The target was a helix-turn-helix protein from Pseudomonas.

Target sequence: MESADEELRKALGVVLKEARLRQNLSILELAQRVSGRTYLSALERGEKMPTIGKVDEISRELGLHPLTLLTLTYLHFEGNTPEDMMTRIKTDLEAFGV

Starting nanobody, numbered sequentially along the chain: QLQLVESGGGLVQAGGSMRLSCAASGSYPGGITGWHRQAPGKQRELVAAIGGRETYYDDSVKGRFTISRDNTKNTVYLQMNSLKVEDTAVYYCARLVGVITNSFYWGQGTQVTVSS

In silico complex, binder last:
């Protein structure tokens, strides 16, 4: 069975590539602003999982909140609706008193 | 490039069982794989899907159909038990390849015919 970690890395890679292409950016153009070309290419192929700091940097360069990028990743990974995901997050936050 | 090939369809009597296979070749992009079916004169409908951690089943097939994955063979299966005549359809596998673009790759389809 392909690990859930590998599936998640690949989902993030798809979302990164789609988000970049929607803004008409080549991987080289994005790499001039964040990280290196080899690293970004590895992320898009699902070969690496970025740190939270890298997600934040890449998201900001793409004009997205980092949670938007992660939400798209999990929608690809599990097929949930954005509403279901937001409801679950709200419920969890309420349980922590925030 | 992702390619999907369905197999395992054919003729089966009502009450029987059949297993469909959806073999993927090429780059595997992650995401949901689903089985859809289209009966004559009807719209294509999602029957079952398997994501990273969760599965989905249409109410009409719950308890009778099981979707599963064998990653060593890069293949998704649909085990269909207690088949009914109304399960007769062309069955297609589809793989979500882009959530932002809502892009899927589809197999060619395999016929399942359930006779009474």
């Amino acid at each position: 069975m392909e690990s859930a970690d590998e599936e998640l890395r690949k989902a993030l890679g798809v979302v990164l590539k789609e988000a970049r292409l929607r803004q008409n950016l080549s991987i080289l153009e994005l790499a001039q602003r964040v990280s290196g070309r080899t690293y970004l290419s590895a992320l898009e192929r699902g070969e690496k999982m970025p740190t939270i700091g890298k997600v934040d940097e890449i998201s900001r360069e793409l004009g997205l909140h980092p949670l938007t990028l992660l939400t798209l990743t999990y929608l690809h990974f599990e097929g949930n609706t954005p509403e279901d995901m937001m409801t679950r997050i709200k419920t969890d936050l309420e349980a922590f008193g925030v | 490039q992702l390619q999907l090939v369905e197999s395992g369809g054919g003729l089966v009597q009502a009450g029987g069982s059949m297993r469909l296979s959806c073999a993927a070749s090429g780059s595997y992009p992650g995401g949901i794989t689903g089985w859809h079916r289209q009966a004559p004169g009807k719209q294509r409908e999602l029957v079952a899907a398997i994501g990273g951690r969760e599965t989905y089943y249409d109410d009409s097939v719950k308890g009778r159909f099981t979707i599963s994955r064998d990653n060593t063979k890069n293949t998704v299966y649909l085990q269909m038990n207690s088949l009914k005549v109304e399960d007769t359809a062309v069955y297609y596998c589809a793989r979500l390849v882009g959530v932002i673009t809502n892009s899927f790759y589809w197999g060619q389809g395999t016929q399942v015919t359930v006779s009474s």

All structures and outcomes here were computed rather than measured, so every effect on binding is a prediction.

## Step 1: position 100

The first swap was I to L at position 100, in the binder's CDR3. The isoleucine lay against target E18, A19 and L72, with its backbone hydrogen-bonded to E18. The change was computed to be unfavorable, and no reliable binding pose emerged. Since these side chains are isomers, the position of the branch may have mattered on this helical surface.

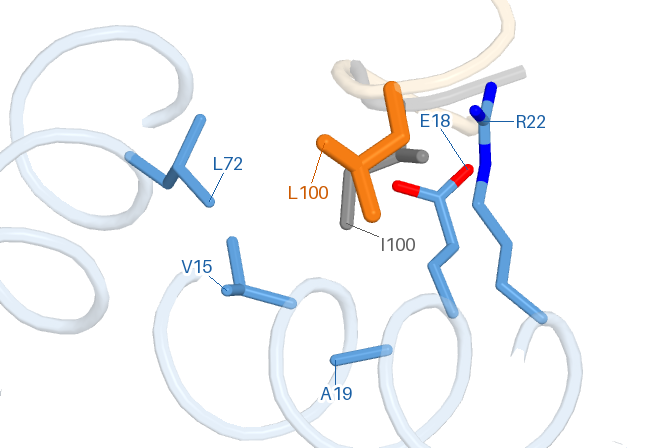
I to L at position 100, with the old side chain gray, the new one orange and target residues, including E18, A19 and L72, blue. In every panel, a dashed line is a polar contact in that particular model; the text counts only contacts that most of the models share.

## Step 2: positions 52 and 53

In CDR2, G to S at position 52 came with R to L at position 53. G52 made a backbone-to-backbone hydrogen bond with target F77, while R53 rested on F77 and E78 and bonded to E78 through its backbone. The pair was computed to be strongly unfavorable. The variant could not be placed with confidence, and neither swap could be blamed alone.

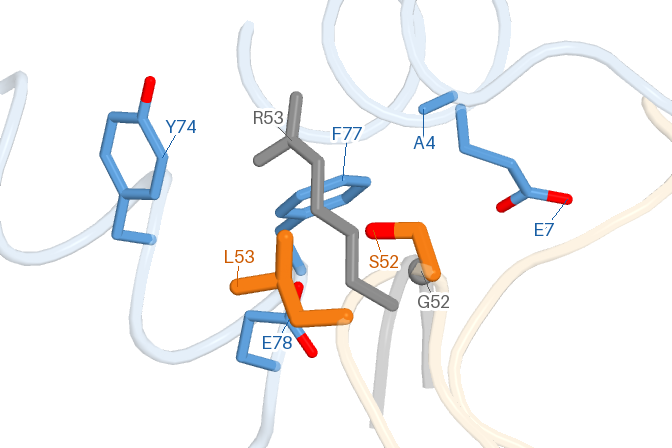
G to S at position 52 and R to L at position 53, laid onto the parent's pose near target F77 and E78.

## Step 3: position 98

G to A at position 98 added a methyl group to a CDR3 residue that only grazed target V14, E18 and H76. This was computed to be unfavorable, leaving the pose uncertain. Glycine can adopt backbone angles that strain other residues, and the loop may have relied on that freedom.

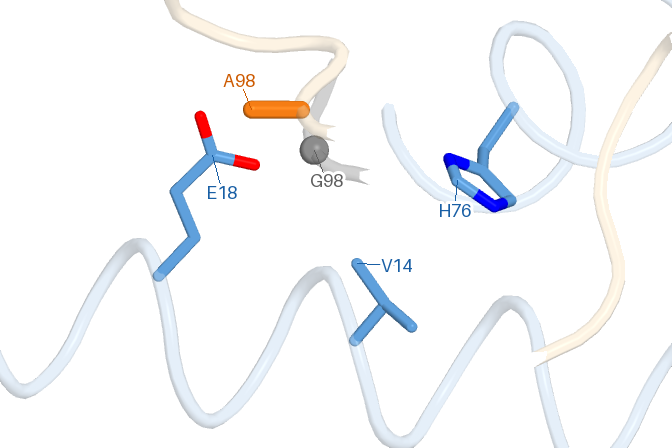
G to A at position 98, beside target V14, E18 and H76.

## Step 4: position 99

Next came V to T at position 99. The valine packed against target L75 and H76, and its backbone hydrogen-bonded to E18. The swap was computed to be highly unfavorable, with no dependable model of the complex. Threonine has nearly valine's shape but replaces a methyl with a hydroxyl, so the likely cost was burying a polar group without a partner.

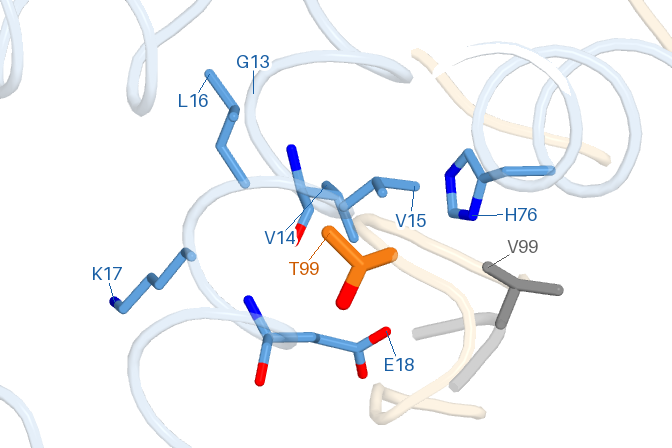
V to T at position 99, laid onto the parent's pose near target V14, E18 and H76.

## Step 5: position 98

G to I at position 98 put a branched hydrophobe where glycine had lightly brushed target V14, E18 and H76. It was computed to be strongly unfavorable, and the binder's placement was unresolved. Branching at the beta carbon restricts the backbone, which plausibly suited this loop even less than alanine had.

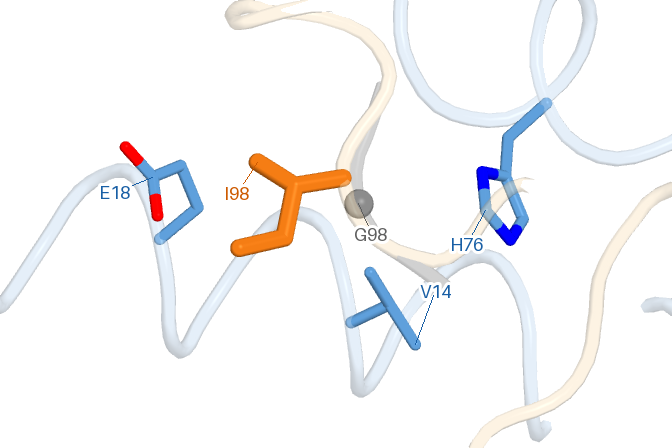
G to I at position 98, with target V14, E18 and H76.

## Step 6: position 52

G to A at position 52 altered the glycine whose backbone paired with that of target F77. Computed to be favorable, this variant became the parent.

A52 packed against F77 and made backbone hydrogen bonds with both F77 and E78. Binder R53 and E54 now bonded to the backbone of E78 in place of their earlier hydrogen bonds to that residue, and R53 gained a salt bridge to it, although binder I32 lost its E78 contact. The methyl probably supplied a little nonpolar packing while settling CDR2 into better register with the target's main chain.

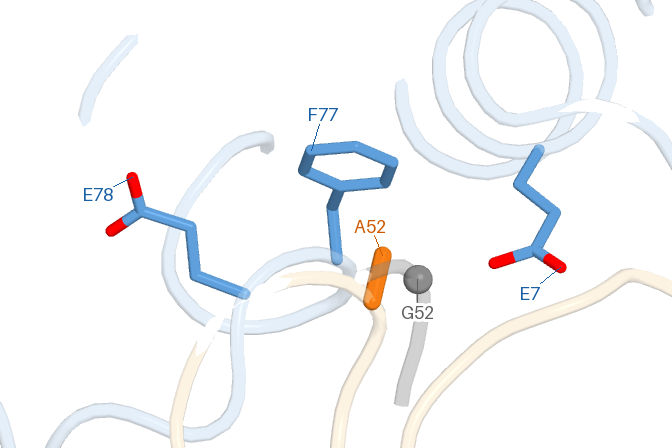
G to A at position 52, with target E7, F77 and E78.

## Step 7: position 98

G to K at position 98 introduced a positive charge where glycine had skimmed target V14, E18 and H76. The result was computed to be unfavorable. K98 leaned on E18 without forming a salt bridge. Binder Y28 gained contact with target K10, but binder G30 lost its hydrogen bond to H76 and T101 its packing on E18. Accommodating the lysine apparently cost more than it returned.

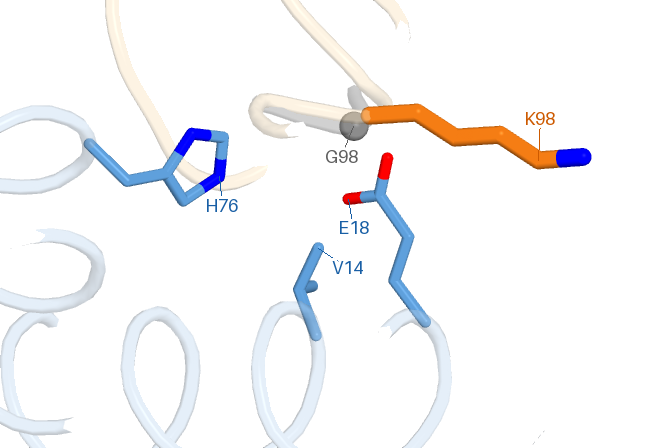
G to K at position 98, near target V14, E18 and H76.

## Step 8: position 98

The same glycine, in marginal contact with target V14, E18 and H76, underwent G to P at position 98. Proline was computed to be very unfavorable and yielded no trustworthy pose. Its ring locks the backbone and removes the amide hydrogen, either of which could have distorted CDR3.

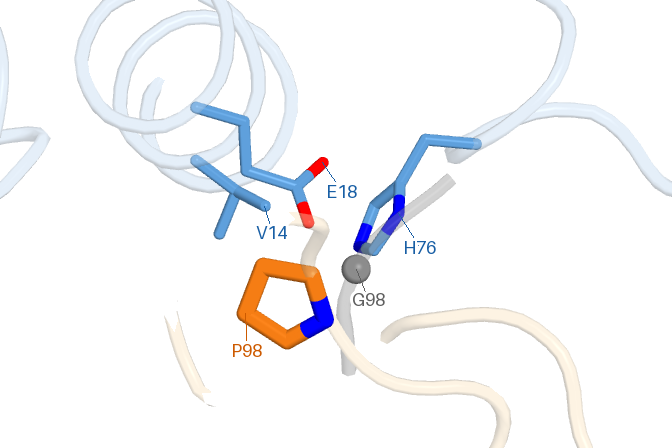
G to P at position 98, laid onto the parent's pose beside target V14, E18 and H76.

## Step 9: position 51

G to V at position 51 enlarged a CDR2 residue that scarcely reached target F77, E78 and G79. The effect was computed to be strongly unfavorable. No reliable pose showed why, but valine may have crowded or bent the neighboring stretch that paired with the target's backbone.

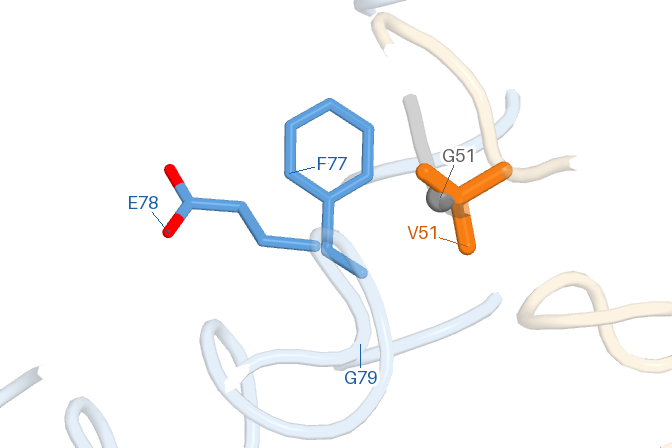
G to V at position 51, with target F77, E78 and G79.

## Step 10: positions 97 and 101

This step combined V to E at position 97 with T to I at position 101. V97 made only glancing contact with target V14 and H76, whereas T101 packed against target E18 and hydrogen-bonded to it through both backbone and side chain. Together the swaps were computed to be highly unfavorable, with no convincing pose. Losing the hydroxyl or adding an acid near an acidic surface could each have contributed.

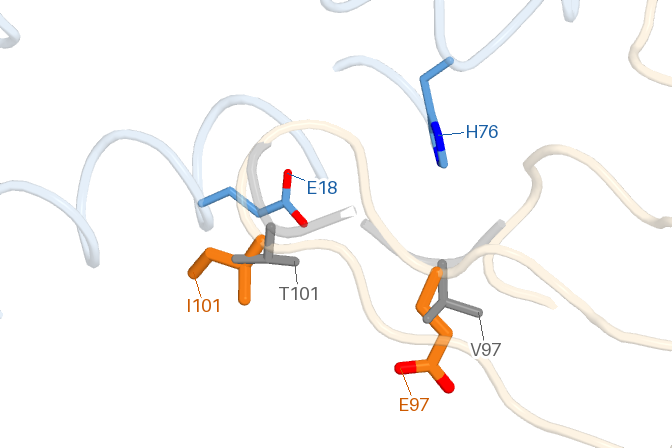
V to E at position 97 and T to I at position 101, with target E18 and H76.

## Step 11: position 100

I to L at position 100 recurred, now in the parent carrying A52. The isoleucine still sat on target E18, A19 and L72, its backbone bonded to E18. Again the swap was computed to be unfavorable. Leucine kept those contacts, but binder T101 lost packing on E18 and binder E54 on target G79. A subtly poorer fit was plausible, though the local contacts did not explain it.

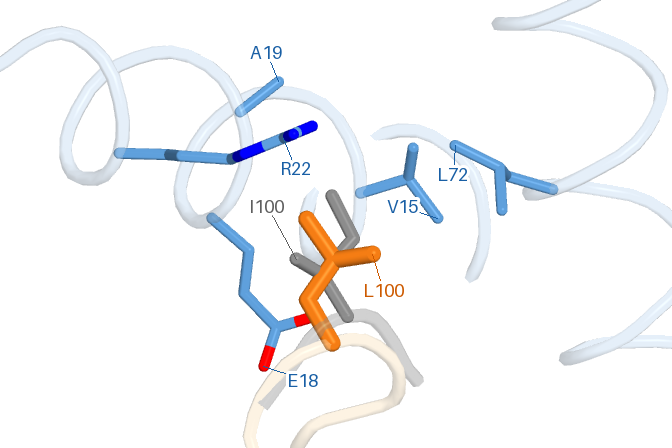
I to L at position 100, among target V15, E18, A19, R22 and L72.

## Step 12: positions 54 and 56

E to N at position 54 was paired with Y to R at position 56. E54 lay along target E78, G79 and N80 and shared a backbone hydrogen bond with E78, while Y56 had no consistent target contact. The combination was computed to be favorable, and both swaps joined A52 in the parent.

N54 kept the backbone bond and the packing on G79 and N80, and added a hydrogen bond to N80. R56 bonded to the backbone of G79 and rested against target N80 and T81. The benefit may have come from this wider hold on the target's loop, or from less negative charge near E78, but the share of each swap was unknown.

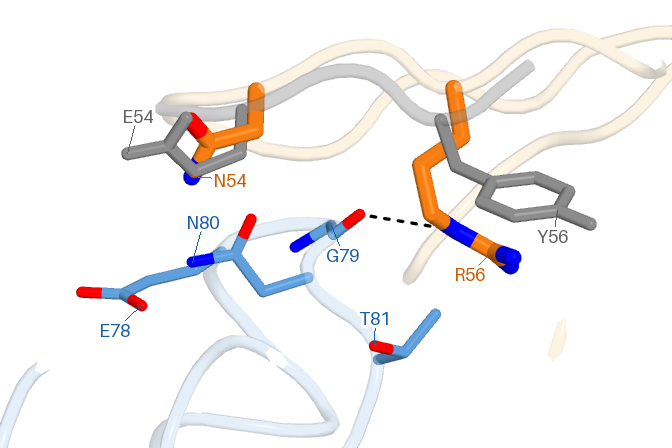
E to N at position 54 and Y to R at position 56, with target E78, G79, N80 and T81.

## Step 13: position 30

In CDR1, G to S at position 30 changed a residue that in this parent just brushed target E2. The swap was computed to be essentially neutral and was not carried forward. S30 touched target K10, a contact that seemingly added little.

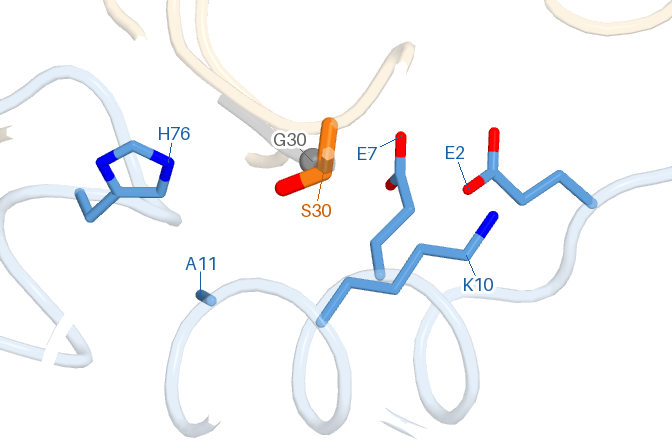
G to S at position 30, near target E2, K10 and H76.

## Step 14: position 53

R to V at position 53 replaced the arginine that packed against target F77 and E78 and held E78 by a backbone hydrogen bond and a salt bridge. Valine was computed to be unfavorable. It preserved the packing and backbone bond, but the salt bridge disappeared, as did binder N54's packing on target G79. This suggested that the arginine's charge contributed beyond simply covering the surface.

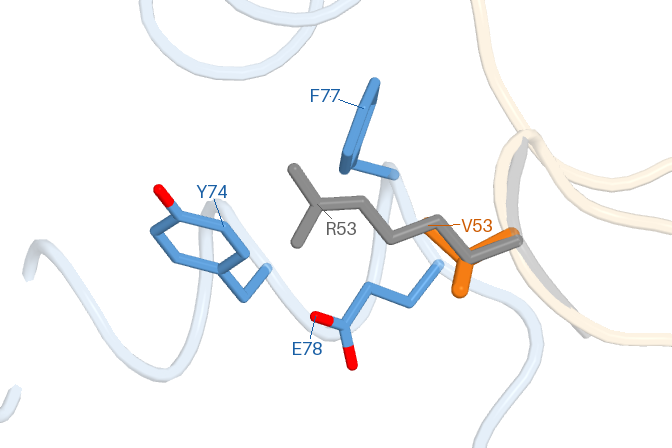
R to V at position 53, with target Y74, F77 and E78.

## Step 15: positions 53 and 98

R to A at position 53 came with G to H at position 98. The arginine lay on target F77 and was salt-bridged to E78, and the glycine hardly met target V14, E18 and H76. This pair was computed to be strongly unfavorable, and its pose remained uncertain. It may have weakened both loops at once, removing a charge pair from CDR2 and flexibility from CDR3.

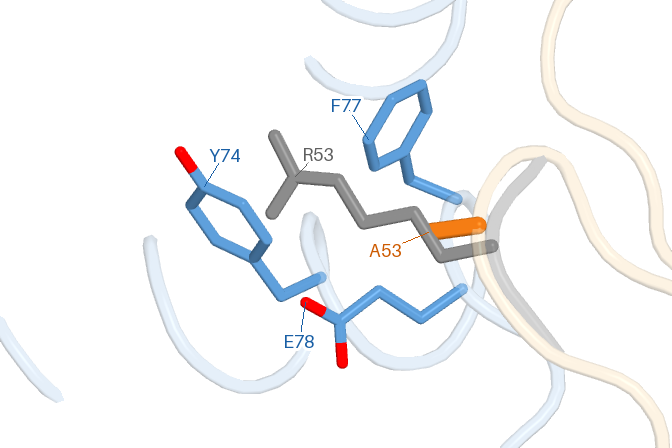
R to A at position 53, beside target Y74, F77 and E78.

## Step 16: position 100

I to G at position 100 removed the side chain that rested on target E18, A19 and L72. The removal was computed to be very unfavorable, and the binder could not be positioned reliably. CDR3 probably lost a hydrophobic anchor, and a looser backbone may also have weakened its hydrogen bonding to E18.

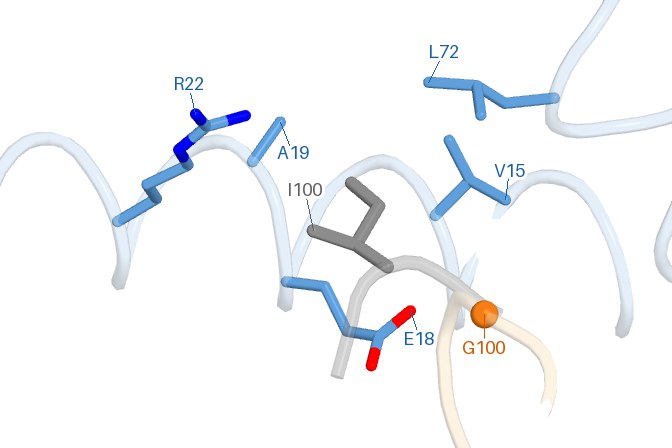
I to G at position 100, laid onto the parent's pose near target E18, A19 and L72.

## Step 17: positions 51 and 100

G to N at position 51 accompanied I to F at position 100. G51 had only faint contact with target F77, E78 and G79, while I100 occupied the target patch of E18, A19 and L72. The variant was computed to be strongly unfavorable.

F100 kept isoleucine's contacts and also reached target R22. N51 packed against F77 and bonded to its backbone, while binder A52 lost its own packing and backbone bond there and met target A4 and E7. Binder I32 traded target H76 for E78. The new contacts seemed to come at the price of CDR2's register, although neither swap was isolated.

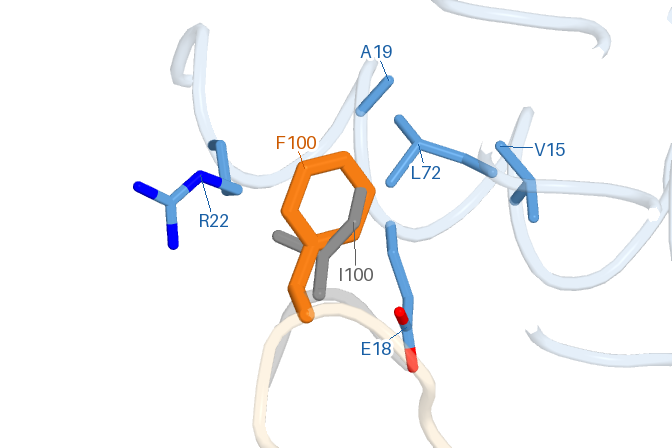
I to F at position 100, with target E18, A19, R22 and L72.

## Step 18: positions 30 and 31

G to S at position 30 returned alongside G to M at position 31. These glycines grazed target E2 and H76, respectively. The pair was computed to be unfavorable. S30 packed against and hydrogen-bonded to H76, and M31 touched target E7. Binder I32 exchanged target G79 for F77, and binder T101 lost its backbone bond to target E18. Because serine alone had been neutral, the methionine, or its combination with serine, was the likely cause.

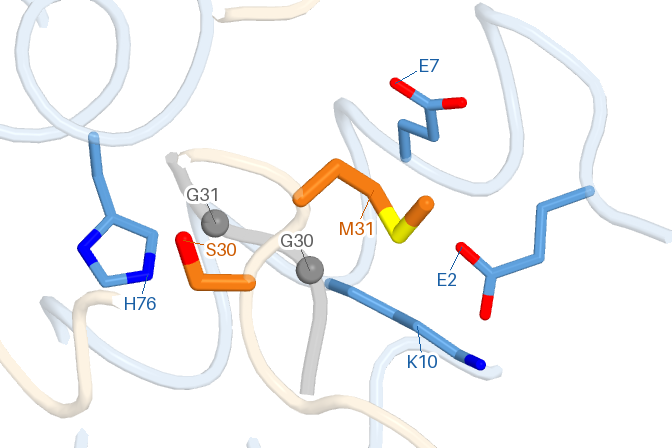
G to S at position 30 and G to M at position 31, with target E2, E7, K10 and H76.

## Step 19: position 98

G to Y at position 98 placed an aromatic ring where glycine had little contact with target V14, E18 and H76. Tyrosine was computed to be unfavorable, even though it packed against V14 and E18 and binder V97 gained a backbone hydrogen bond to H76. Those gains did not explain the outcome, which again suggested a backbone preference for glycine.

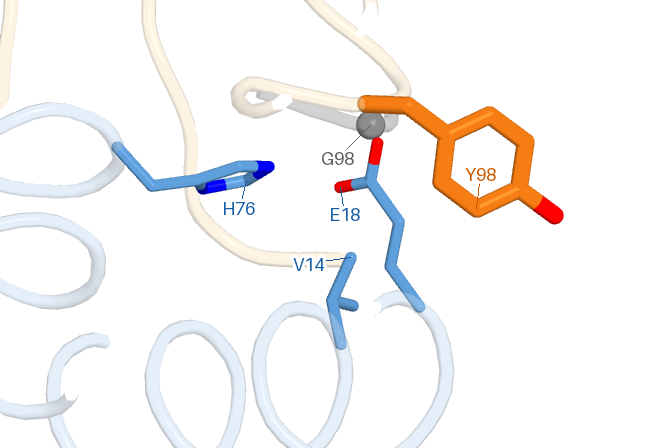
G to Y at position 98, beside target V14, E18 and H76.

## The resulting design

The best design was the parent from step 12, carrying G to A at position 52, E to N at position 54 and Y to R at position 56. It was computed to be far more favorable than the start, with moderate confidence in the modeled interface.

Final sequence: QLQLVESGGGLVQAGGSMRLSCAASGSYPGGITGWHRQAPGKQRELVAAIGARNTRYDDSVKGRFTISRDNTKNTVYLQMNSLKVEDTAVYYCARLVGVITNSFYWGQGTQVTVSS

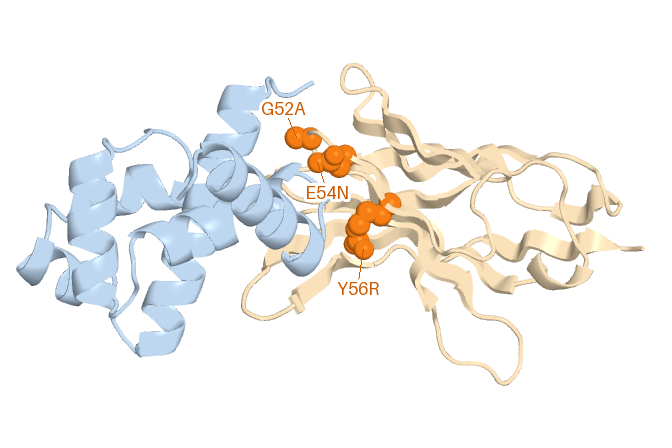
The whole final complex, with the target pale blue, the binder pale orange and the side chains that differ from the start as orange spheres.

## What this target wants

The predictions favored a binder that held two patches. Along target F77 to T81, CDR2 paired backbone to backbone, with a small alanine at 52 against F77 and an arginine at 53 bridging to E78. Asparagine at 54 and arginine at 56, favored as a pair, extended the hydrogen bonding to N80 and G79.

On the target's helices, CDR3 hydrogen-bonded to E18 through the backbone of positions 99 to 101 and the hydroxyl of T101. The models preferred nonpolar, beta-branched side chains here: valine at 99 against L72 and H76, and isoleucine at 100 against E18, A19 and L72. Binder I32 and L96 also contacted target H76, and framework R69 bridged to target E7, though none of these was varied.

The predictions argued against replacing the binder's glycines at 51 and 98, adding polarity at 99, reshaping or removing the side chain at 100, dropping the charge at 53 and, more tentatively, adding bulk at 31. They favored extra contacts where the existing backbone hydrogen bonds to both patches were preserved.